Q: A proline sits in a target loop, between an aspartate-bearing stretch and two lysines, near an acidic helix. The target is Peptidase M20 domain-containing protein C757.05c from Schizosaccharomyces pombe, and the binder is a 117-residue minibinder.

Target sequence: GPLNFGYLSWGQHSILEQDSVQLISHQSLLPAGDNLISLHKSLVEIESLGGNEVNVSDFLKSYLESKGLTVELQRVSSNPTVRDNVYAYLGSQRNTKVVLTSHIDTVNPFLPYYIEGDKIHGRGSCDAKSSVAAQIFAMLELMSEGKVQEGDLSLLFVVGEEIDGIGMKTVANKLNADWEVAIFGEPTENKLGVGHKGNFRFDVYAHGKACHSGYPQEGFSAIEFLLRQCVKLMDTDLPKSKLLGPSTINIGTIEGGAAANILAAEAKAEVFIRVAEDIETIRDIAEDLFDTEHSEIKVIQYSPPQYLDYDIPGMDTVVLAYATDIPYLSDRKMKIYLFGPGSIREAHGPNEYVTFSQLFEGLNGYKRMVMYNLR

Starting binder: DEVEITVTYNGETYTFYFETPRSSIWFILMLLRRIARRGAKEVTITVTSEDPEALELLAEAIKAALELLGYKSVEITVEGNKVTITAKDENGKPLSPEELKKALREALELIEKLEKE

This is the structural model for those sequences.
Amino acid sequence: GPLNFGYLSWGQHSILEQDSVQLISHQSLLPAGDNLISLHKSLVEIESLGGNEVNVSDFLKSYLESKGLTVELQRVSSNPTVRDNVYAYLGSQRNTKVVLTSHIDTVNPFLPYYIEGDKIHGRGSCDAKSSVAAQIFAMLELMSEGKVQEGDLSLLFVVGEEIDGIGMKTVANKLNADWEVAIFGEPTENKLGVGHKGNFRFDVYAHGKACHSGYPQEGFSAIEFLLRQCVKLMDTDLPKSKLLGPSTINIGTIEGGAAANILAAEAKAEVFIRVAEDIETIRDIAEDLFDTEHSEIKVIQYSPPQYLDYDIPGMDTVVLAYATDIPYLSDRKMKIYLFGPGSIREAHGPNEYVTFSQLFEGLNGYKRMVMYNLR
Amino acid sequence: DEVEITVTYNGETYTFYFETPRSSIWFILMLLRRIARRGAKEVTITVTSEDPEALELLAEAIKAALELLGYKSVEITVEGNKVTITAKDENGKPLSPEELKKALREALELIEKLEKE
Repeated sequence: GPLNFGYLSWGQHSILEQDSVQLISHQSLLPAGDNLISLHKSLVEIESLGGNEVNVSDFLKSYLESKGLTVELQRVSSNPTVRDNVYAYLGSQRNTKVVLTSHIDTVNPFLPYYIEGDKIHGRGSCDAKSSVAAQIFAMLELMSEGKVQEGDLSLLFVVGEEIDGIGMKTVANKLNADWEVAIFGEPTENKLGVGHKGNFRFDVYAHGKACHSGYPQEGFSAIEFLLRQCVKLMDTDLPKSKLLGPSTINIGTIEGGAAANILAAEAKAEVFIRVAEDIETIRDIAEDLFDTEHSEIKVIQYSPPQYLDYDIPGMDTVVLAYATDIPYLSDRKMKIYLFGPGSIREAHGPNEYVTFSQLFEGLNGYKRMVMYNLR
Repeated sequence: DEVEITVTYNGETYTFYFETPRSSIWFILMLLRRIARRGAKEVTITVTSEDPEALELLAEAIKAALELLGYKSVEITVEGNKVTITAKDENGKPLSPEELKKALREALELIEKLEKE
């Protein structure tokens, strides 16, 4: 039957002897066998820093095949290392109504697996191997309960989310599988993500003509031009979103010039706009201001805002401050959810962890979301 | 007082929220330029505000911009706190950068004139 999160008896959930918790290697308290916690442990212990995901992909292929699933490895790249996405489903029907998806790469650096109290530590323990493990067990439990059949549900695990997005980009272009609903795993504290702002980052390079500052009519100040255009940008009111809040503009760096008595021949600014609505029009505005005879713009990042589905009754919601792989699939005609265990605040830091209760709550959340969308 | 602006073209609808009518006009003009550049034959813009002066200001600015962009049939329908502007054109023609700057300047001058009253 279903596990009762946070209500394990002292001997089952709570560590029976508090002193032994402080002294324990991970082996003494880890469940034996094949369960959510042991799968999570296996995933976290396999190093999968971005660009080096092959071992976790191979593990997942073997594990999922052992559970009776058909598994496809989708080659993303072979150079300098093999990088494979993992796509798994029942039988031979590759198109499914629902797909559960997470990424299998982690940020740097690797952090070892260990348990301390109710926290499971390790690189990727939260972001996003917690979601990977919970999604797998959601599918396995629904299968064993007779609640999903061929064509209902699939699993998709991608490489490269934290660095280049190449895994989901390759899915979008080449996997050729259709879904009506996608459920993405990221740390949302087990709440439905309503969306996230877009990212528009660009550099501006302004060009002038140096001359002595006492004779400014003989030159053109790159700094003065850049400052005036940056002020115009900052004075531009950008639209806000009822769900996502306002767009924001940050002039993160500005530099130029050689000396106080010389008009600046060159200047540069680095600009970051958090986009609530219509990144295309915001780009048009930036180009009008900065793509001129006196300057050019170099786009570093261009990612539109993402709105998500959150229509599952009784589940709490959250606005996300971070971006995901979702935009690579956002042009498809399907429902898209974002949900997963743990907090982003811990996920990329030196003390990454997820709790036992968060993992089990995540598992039950994925089962609920799948069943809602299969009805 | 917030202003809600909905723009529909090519079968798709986009909704924007702004703090003031003035804050919306630059963005909306740049959006209309892009729509015209893409050759959209019909554009529908709905402005919702609890401020009747904001509704009047934005409706006049949007109409002027659409006419400058080459839309020959611009209808305005008023319903409570909502104004709908529908623009249709025999030939959607994109504006040059100079023409867009002129349209923006004219819209901003209208706003400035109305704010002085």

How do they meet?

A: The binder's second strand runs along the target loop holding that proline, Pro239, while its first helix lies against the acidic helix. All structures and binding outcomes here are computed, not measured. Each trial modifies the best design so far, called the reference, and is compared with it.

Q: Consider S23Q, in the binder's first helix. Does it raise, lower, or preserve binding?

A: It lowers predicted binding. Ser23 rests against target Asp237, whereas with glutamine the binder has no reliable placement.

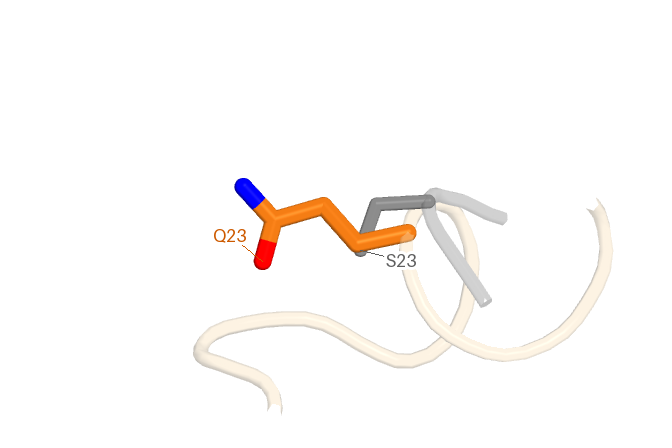
S23Q with the old binder overlaid on the new pose; close-ups show the old side chain gray, the new one orange and any target residues blue. Here and below, any dashes link polar atoms that lie close in one sampled model; the text counts only contacts that most of the models share.

Q: What's the binding outcome of S23E?

A: A predicted reduction. Serine's contact with target Asp237 gives way to an uncertain pose. Glutamate may repel that aspartate, but repulsion cannot explain why neutral glutamine also loses.

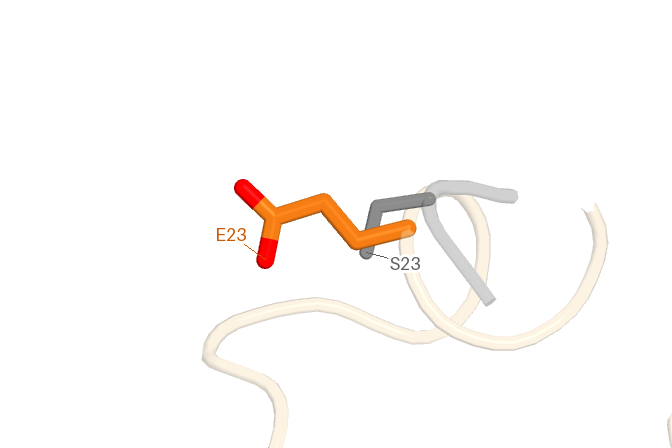
S23E, with the old binder overlaid on the new pose.

Q: Evaluate the effect of S23K on affinity.

A: Predicted affinity increases, and this becomes the reference. Lys23 keeps the contact with target Asp237 and adds a hydrogen bond between their backbones. Binder Phe18 now touches Asp237 too, and binder Glu19 and Thr20 gain backbone hydrogen bonds to it. All three replacements are longer than serine, so positive charge is plausibly what settles this one beside the acidic residue.

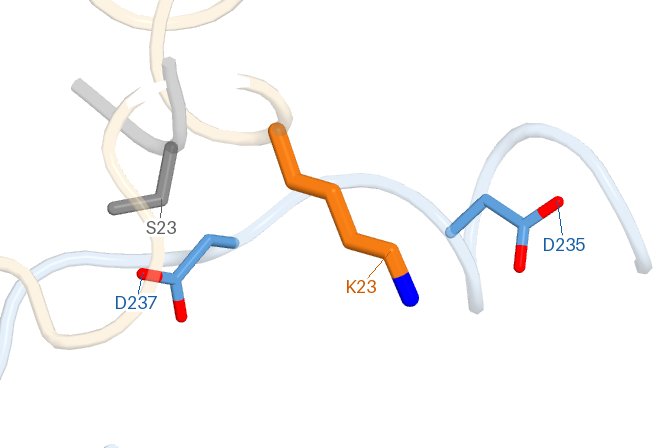
S23K beside target Asp235 and Asp237.

Q: Is Y17E, on the second strand, an upgrade?

A: No, a predicted downgrade. Glutamate keeps tyrosine's backbone hydrogen bond to target Lys240 and its packing with Lys240 and Lys242, and adds a salt bridge to Lys242. Other contacts appear along the target helix, but binder Thr20 and Lys23 stop packing against Asp237, as does binder Glu2 against Lys240. The looser fit along the loop may outweigh the gains.

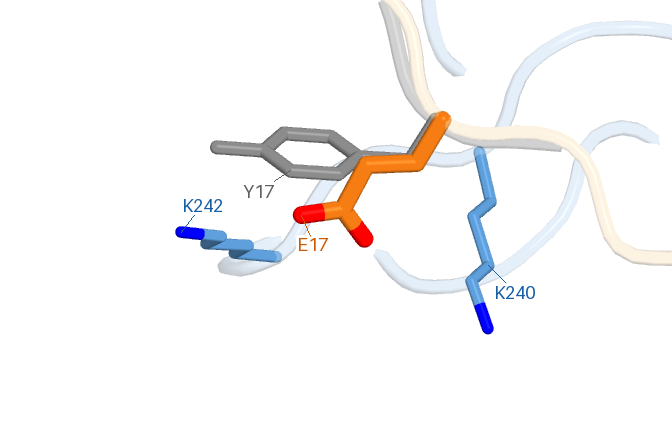
Y17E beside target Lys240 and Lys242.

Q: Consider P97H, in the third helix. Does it raise, lower, or preserve binding?

A: It preserves predicted binding, so the reference stays. Pro97 has no consistent target contact, while histidine touches target Asp288 and hydrogen-bonds to its backbone. Elsewhere, gains and losses may cancel: binder Asp1, for instance, replaces Glu2 as the partner of target Lys240.

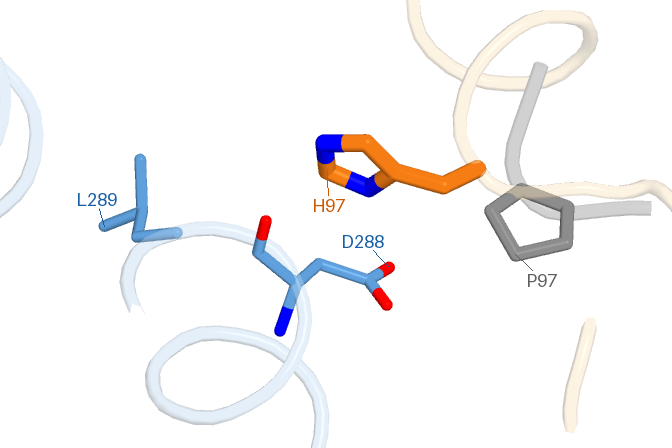
P97H beside target Asp288 and Leu289.

Q: What's the binding outcome of F16Y, on the second strand?

A: A predicted improvement, carried forward alongside Lys23. The ring still lies against target Pro239, Glu277 and Asp278, and tyrosine adds a hydrogen bond to Asp278. Its hydroxyl probably supplies a polar partner at no cost in packing.

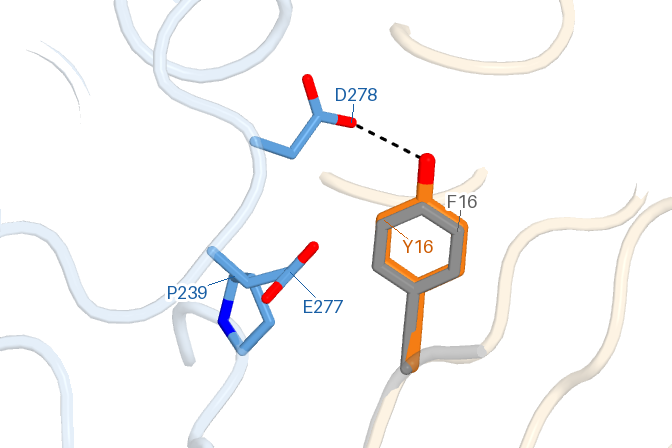
F16Y beside target Pro239, Glu277 and Asp278.

Q: Evaluate the effect of R34H, in the first helix, on affinity.

A: Predicted affinity decreases sharply. Arg34 forms salt bridges with target Asp278, Glu280 and Asp284 and hydrogen-bonds to Thr281. With histidine, no dependable pose emerges. Shorter and mostly uncharged, it probably cannot span that acidic cluster.

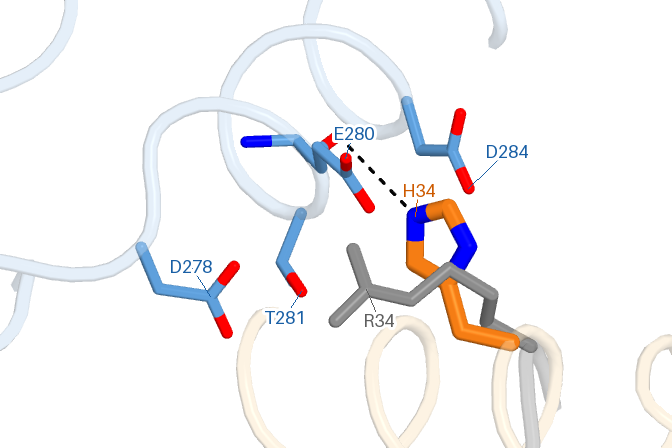
R34H with target Asp278, Glu280, Thr281 and Asp284.

Q: Is W26T+R34H, both in the first helix, an upgrade?

A: No, a large predicted downgrade. Trp26 lies against target Lys232, Thr236 and Leu289, whereas threonine only grazes Thr236. His34 hydrogen-bonds to target Asp284 but lacks arginine's salt bridges. R34H is very damaging alone, so threonine's share is unclear.

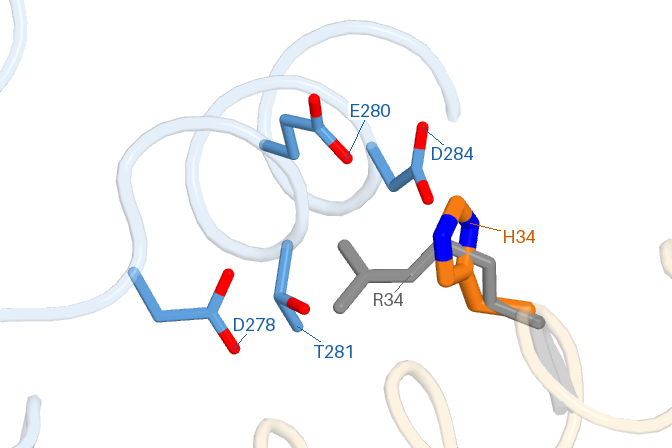
R34H from the paired substitution, with target Asp278, Glu280, Thr281 and Asp284.

Q: Consider W26Y+M30I, in that same helix. Does it raise, lower, or preserve binding?

A: It raises predicted binding, and both substitutions join the reference. Tyr26 keeps tryptophan's contacts with target Thr236 and Leu289, trades Lys232 for Ile285, and hydrogen-bonds to Asp288. Ile30 retains methionine's contacts with target Asp284, Ile285 and Asp288 and adds Thr281. Binder Arg33 also gains a salt bridge to Asp288. A smaller polar ring and a branched side chain may fit the target helix more closely, though neither can be credited separately.

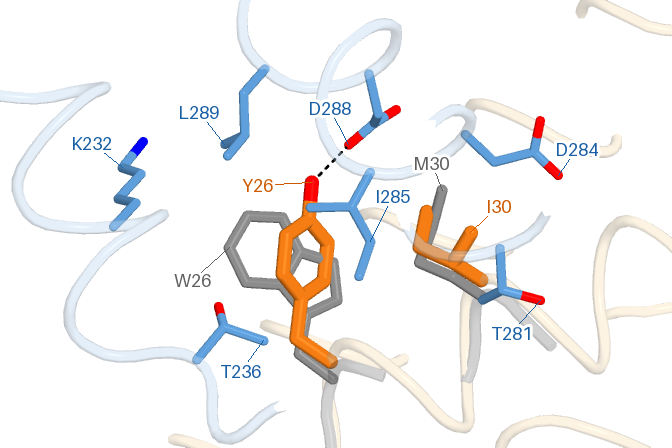
W26Y+M30I with target Lys232, Thr236, Thr281, Asp284, Ile285, Asp288 and Leu289.

Q: What's the binding outcome of F18R+I30M?

A: A large predicted reduction. In the reference, Phe18 on the second strand covers target Asp237, Leu238 and Pro239, and Ile30 sits against the target helix. The variant cannot be placed with confidence. Burying a charge against leucine and proline could be costly, but the return to methionine may also contribute.

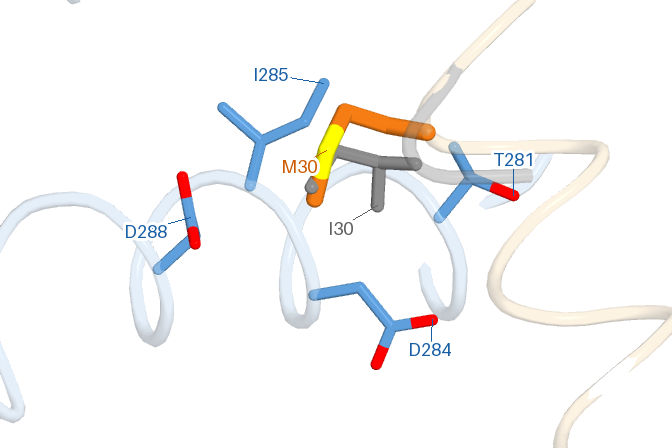
I30M with target Thr281, Asp284, Ile285 and Asp288.

Q: Evaluate the effect of L31E, in the first helix, on affinity.

A: Predicted affinity decreases greatly. Leu31 only brushes target Asp278 and Thr281, and glutamate leaves the pose unresolved, so the contacts alone don't explain the drop. The new charge might repel the acidic patch or disturb the binder's own packing.

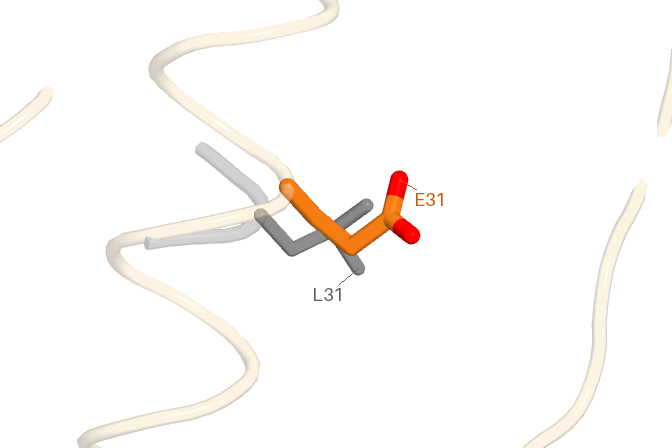
L31E, with the old binder overlaid on the new pose.

Q: Is I30M+R38I, both in the first helix, an upgrade?

A: No, a steep predicted downgrade. The pair removes Ile30, which fits against the target helix, and Arg38, which forms a salt bridge with target Glu280. No trustworthy pose remains. Isoleucine cannot replace that charge pairing, but the two effects cannot be separated.

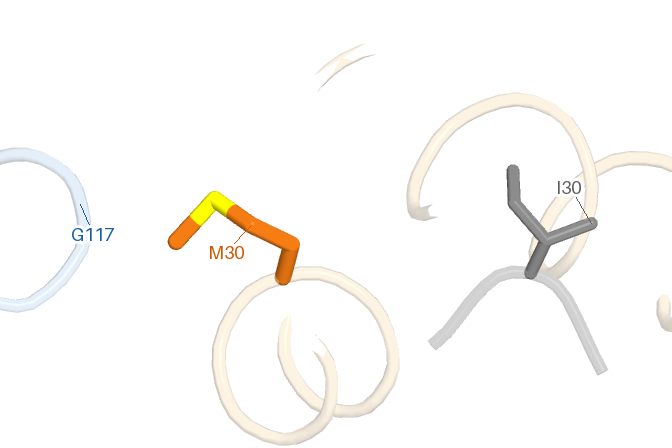
I30M with target Gly117, the old binder overlaid on the new pose.

Q: Consider Y16R. Does it raise, lower, or preserve binding?

A: It lowers predicted binding markedly. Tyr16 rests against target Pro239 and hydrogen-bonds to Asp278, while arginine leaves the binder's placement in doubt. Both phenylalanine and tyrosine fare better, suggesting that a ring matters more here than a charge complementary to the nearby acids.

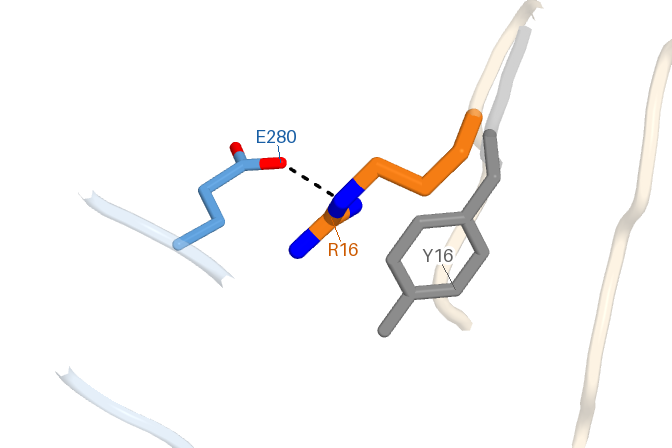
Y16R with target Glu280, the old binder overlaid on the new pose.

Q: What's the binding outcome of R34N+R38H?

A: A large predicted reduction. Asn34 offers only a hydrogen bond to target Asp284 in place of arginine's network, and His38 loses the bridge to target Glu280 without finding a lasting contact. Binder Arg37 picks up a salt bridge to Asp284, apparently too little to compensate.

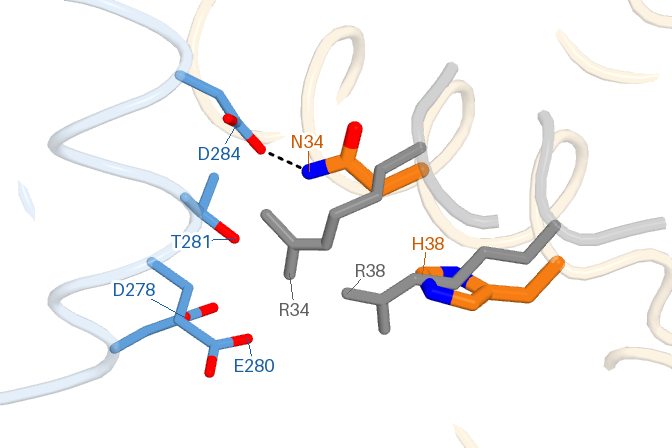
R34N+R38H with target Asp278, Glu280, Thr281 and Asp284.

Q: Which design ranks best overall?

A: The one carrying F16Y+S23K+W26Y+M30I. Its predicted binding is far better than that of the starting design, and its interface is modelled with confidence.

Final binder: DEVEITVTYNGETYTYYFETPRKSIYFILILLRRIARRGAKEVTITVTSEDPEALELLAEAIKAALELLGYKSVEITVEGNKVTITAKDENGKPLSPEELKKALREALELIEKLEKE

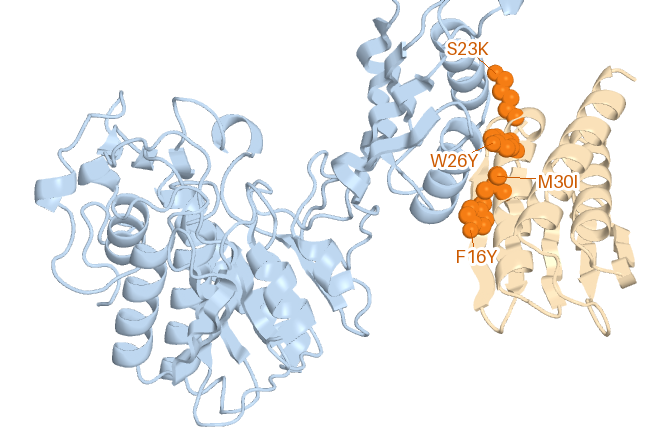
The whole final complex, with the target pale blue, the binder pale orange and side chains that differ from the start as orange spheres.

Q: What does this target want from a binder?

A: Along the target's Pro239 loop, the predictions favor aromatic residues on the binder's strand: Tyr16, which also bonds to target Asp278, Tyr17 against the target lysines, and probably Phe18. They favor lysine at binder position 23, beside target Asp237.

Against the target helix, they favor binder Tyr26 and Ile30 as a pair, with long, positive side chains facing the acids. The evidence is clearest for Arg34, since Arg38 changes only in combinations.

They disfavor shortening those arginines, glutamate at binder positions 17, 23 or 31, glutamine at 23, and arginine in place of the ring at 16 or perhaps 18. Even on this acidic site, positive charge appears to help only where it leaves the packing intact.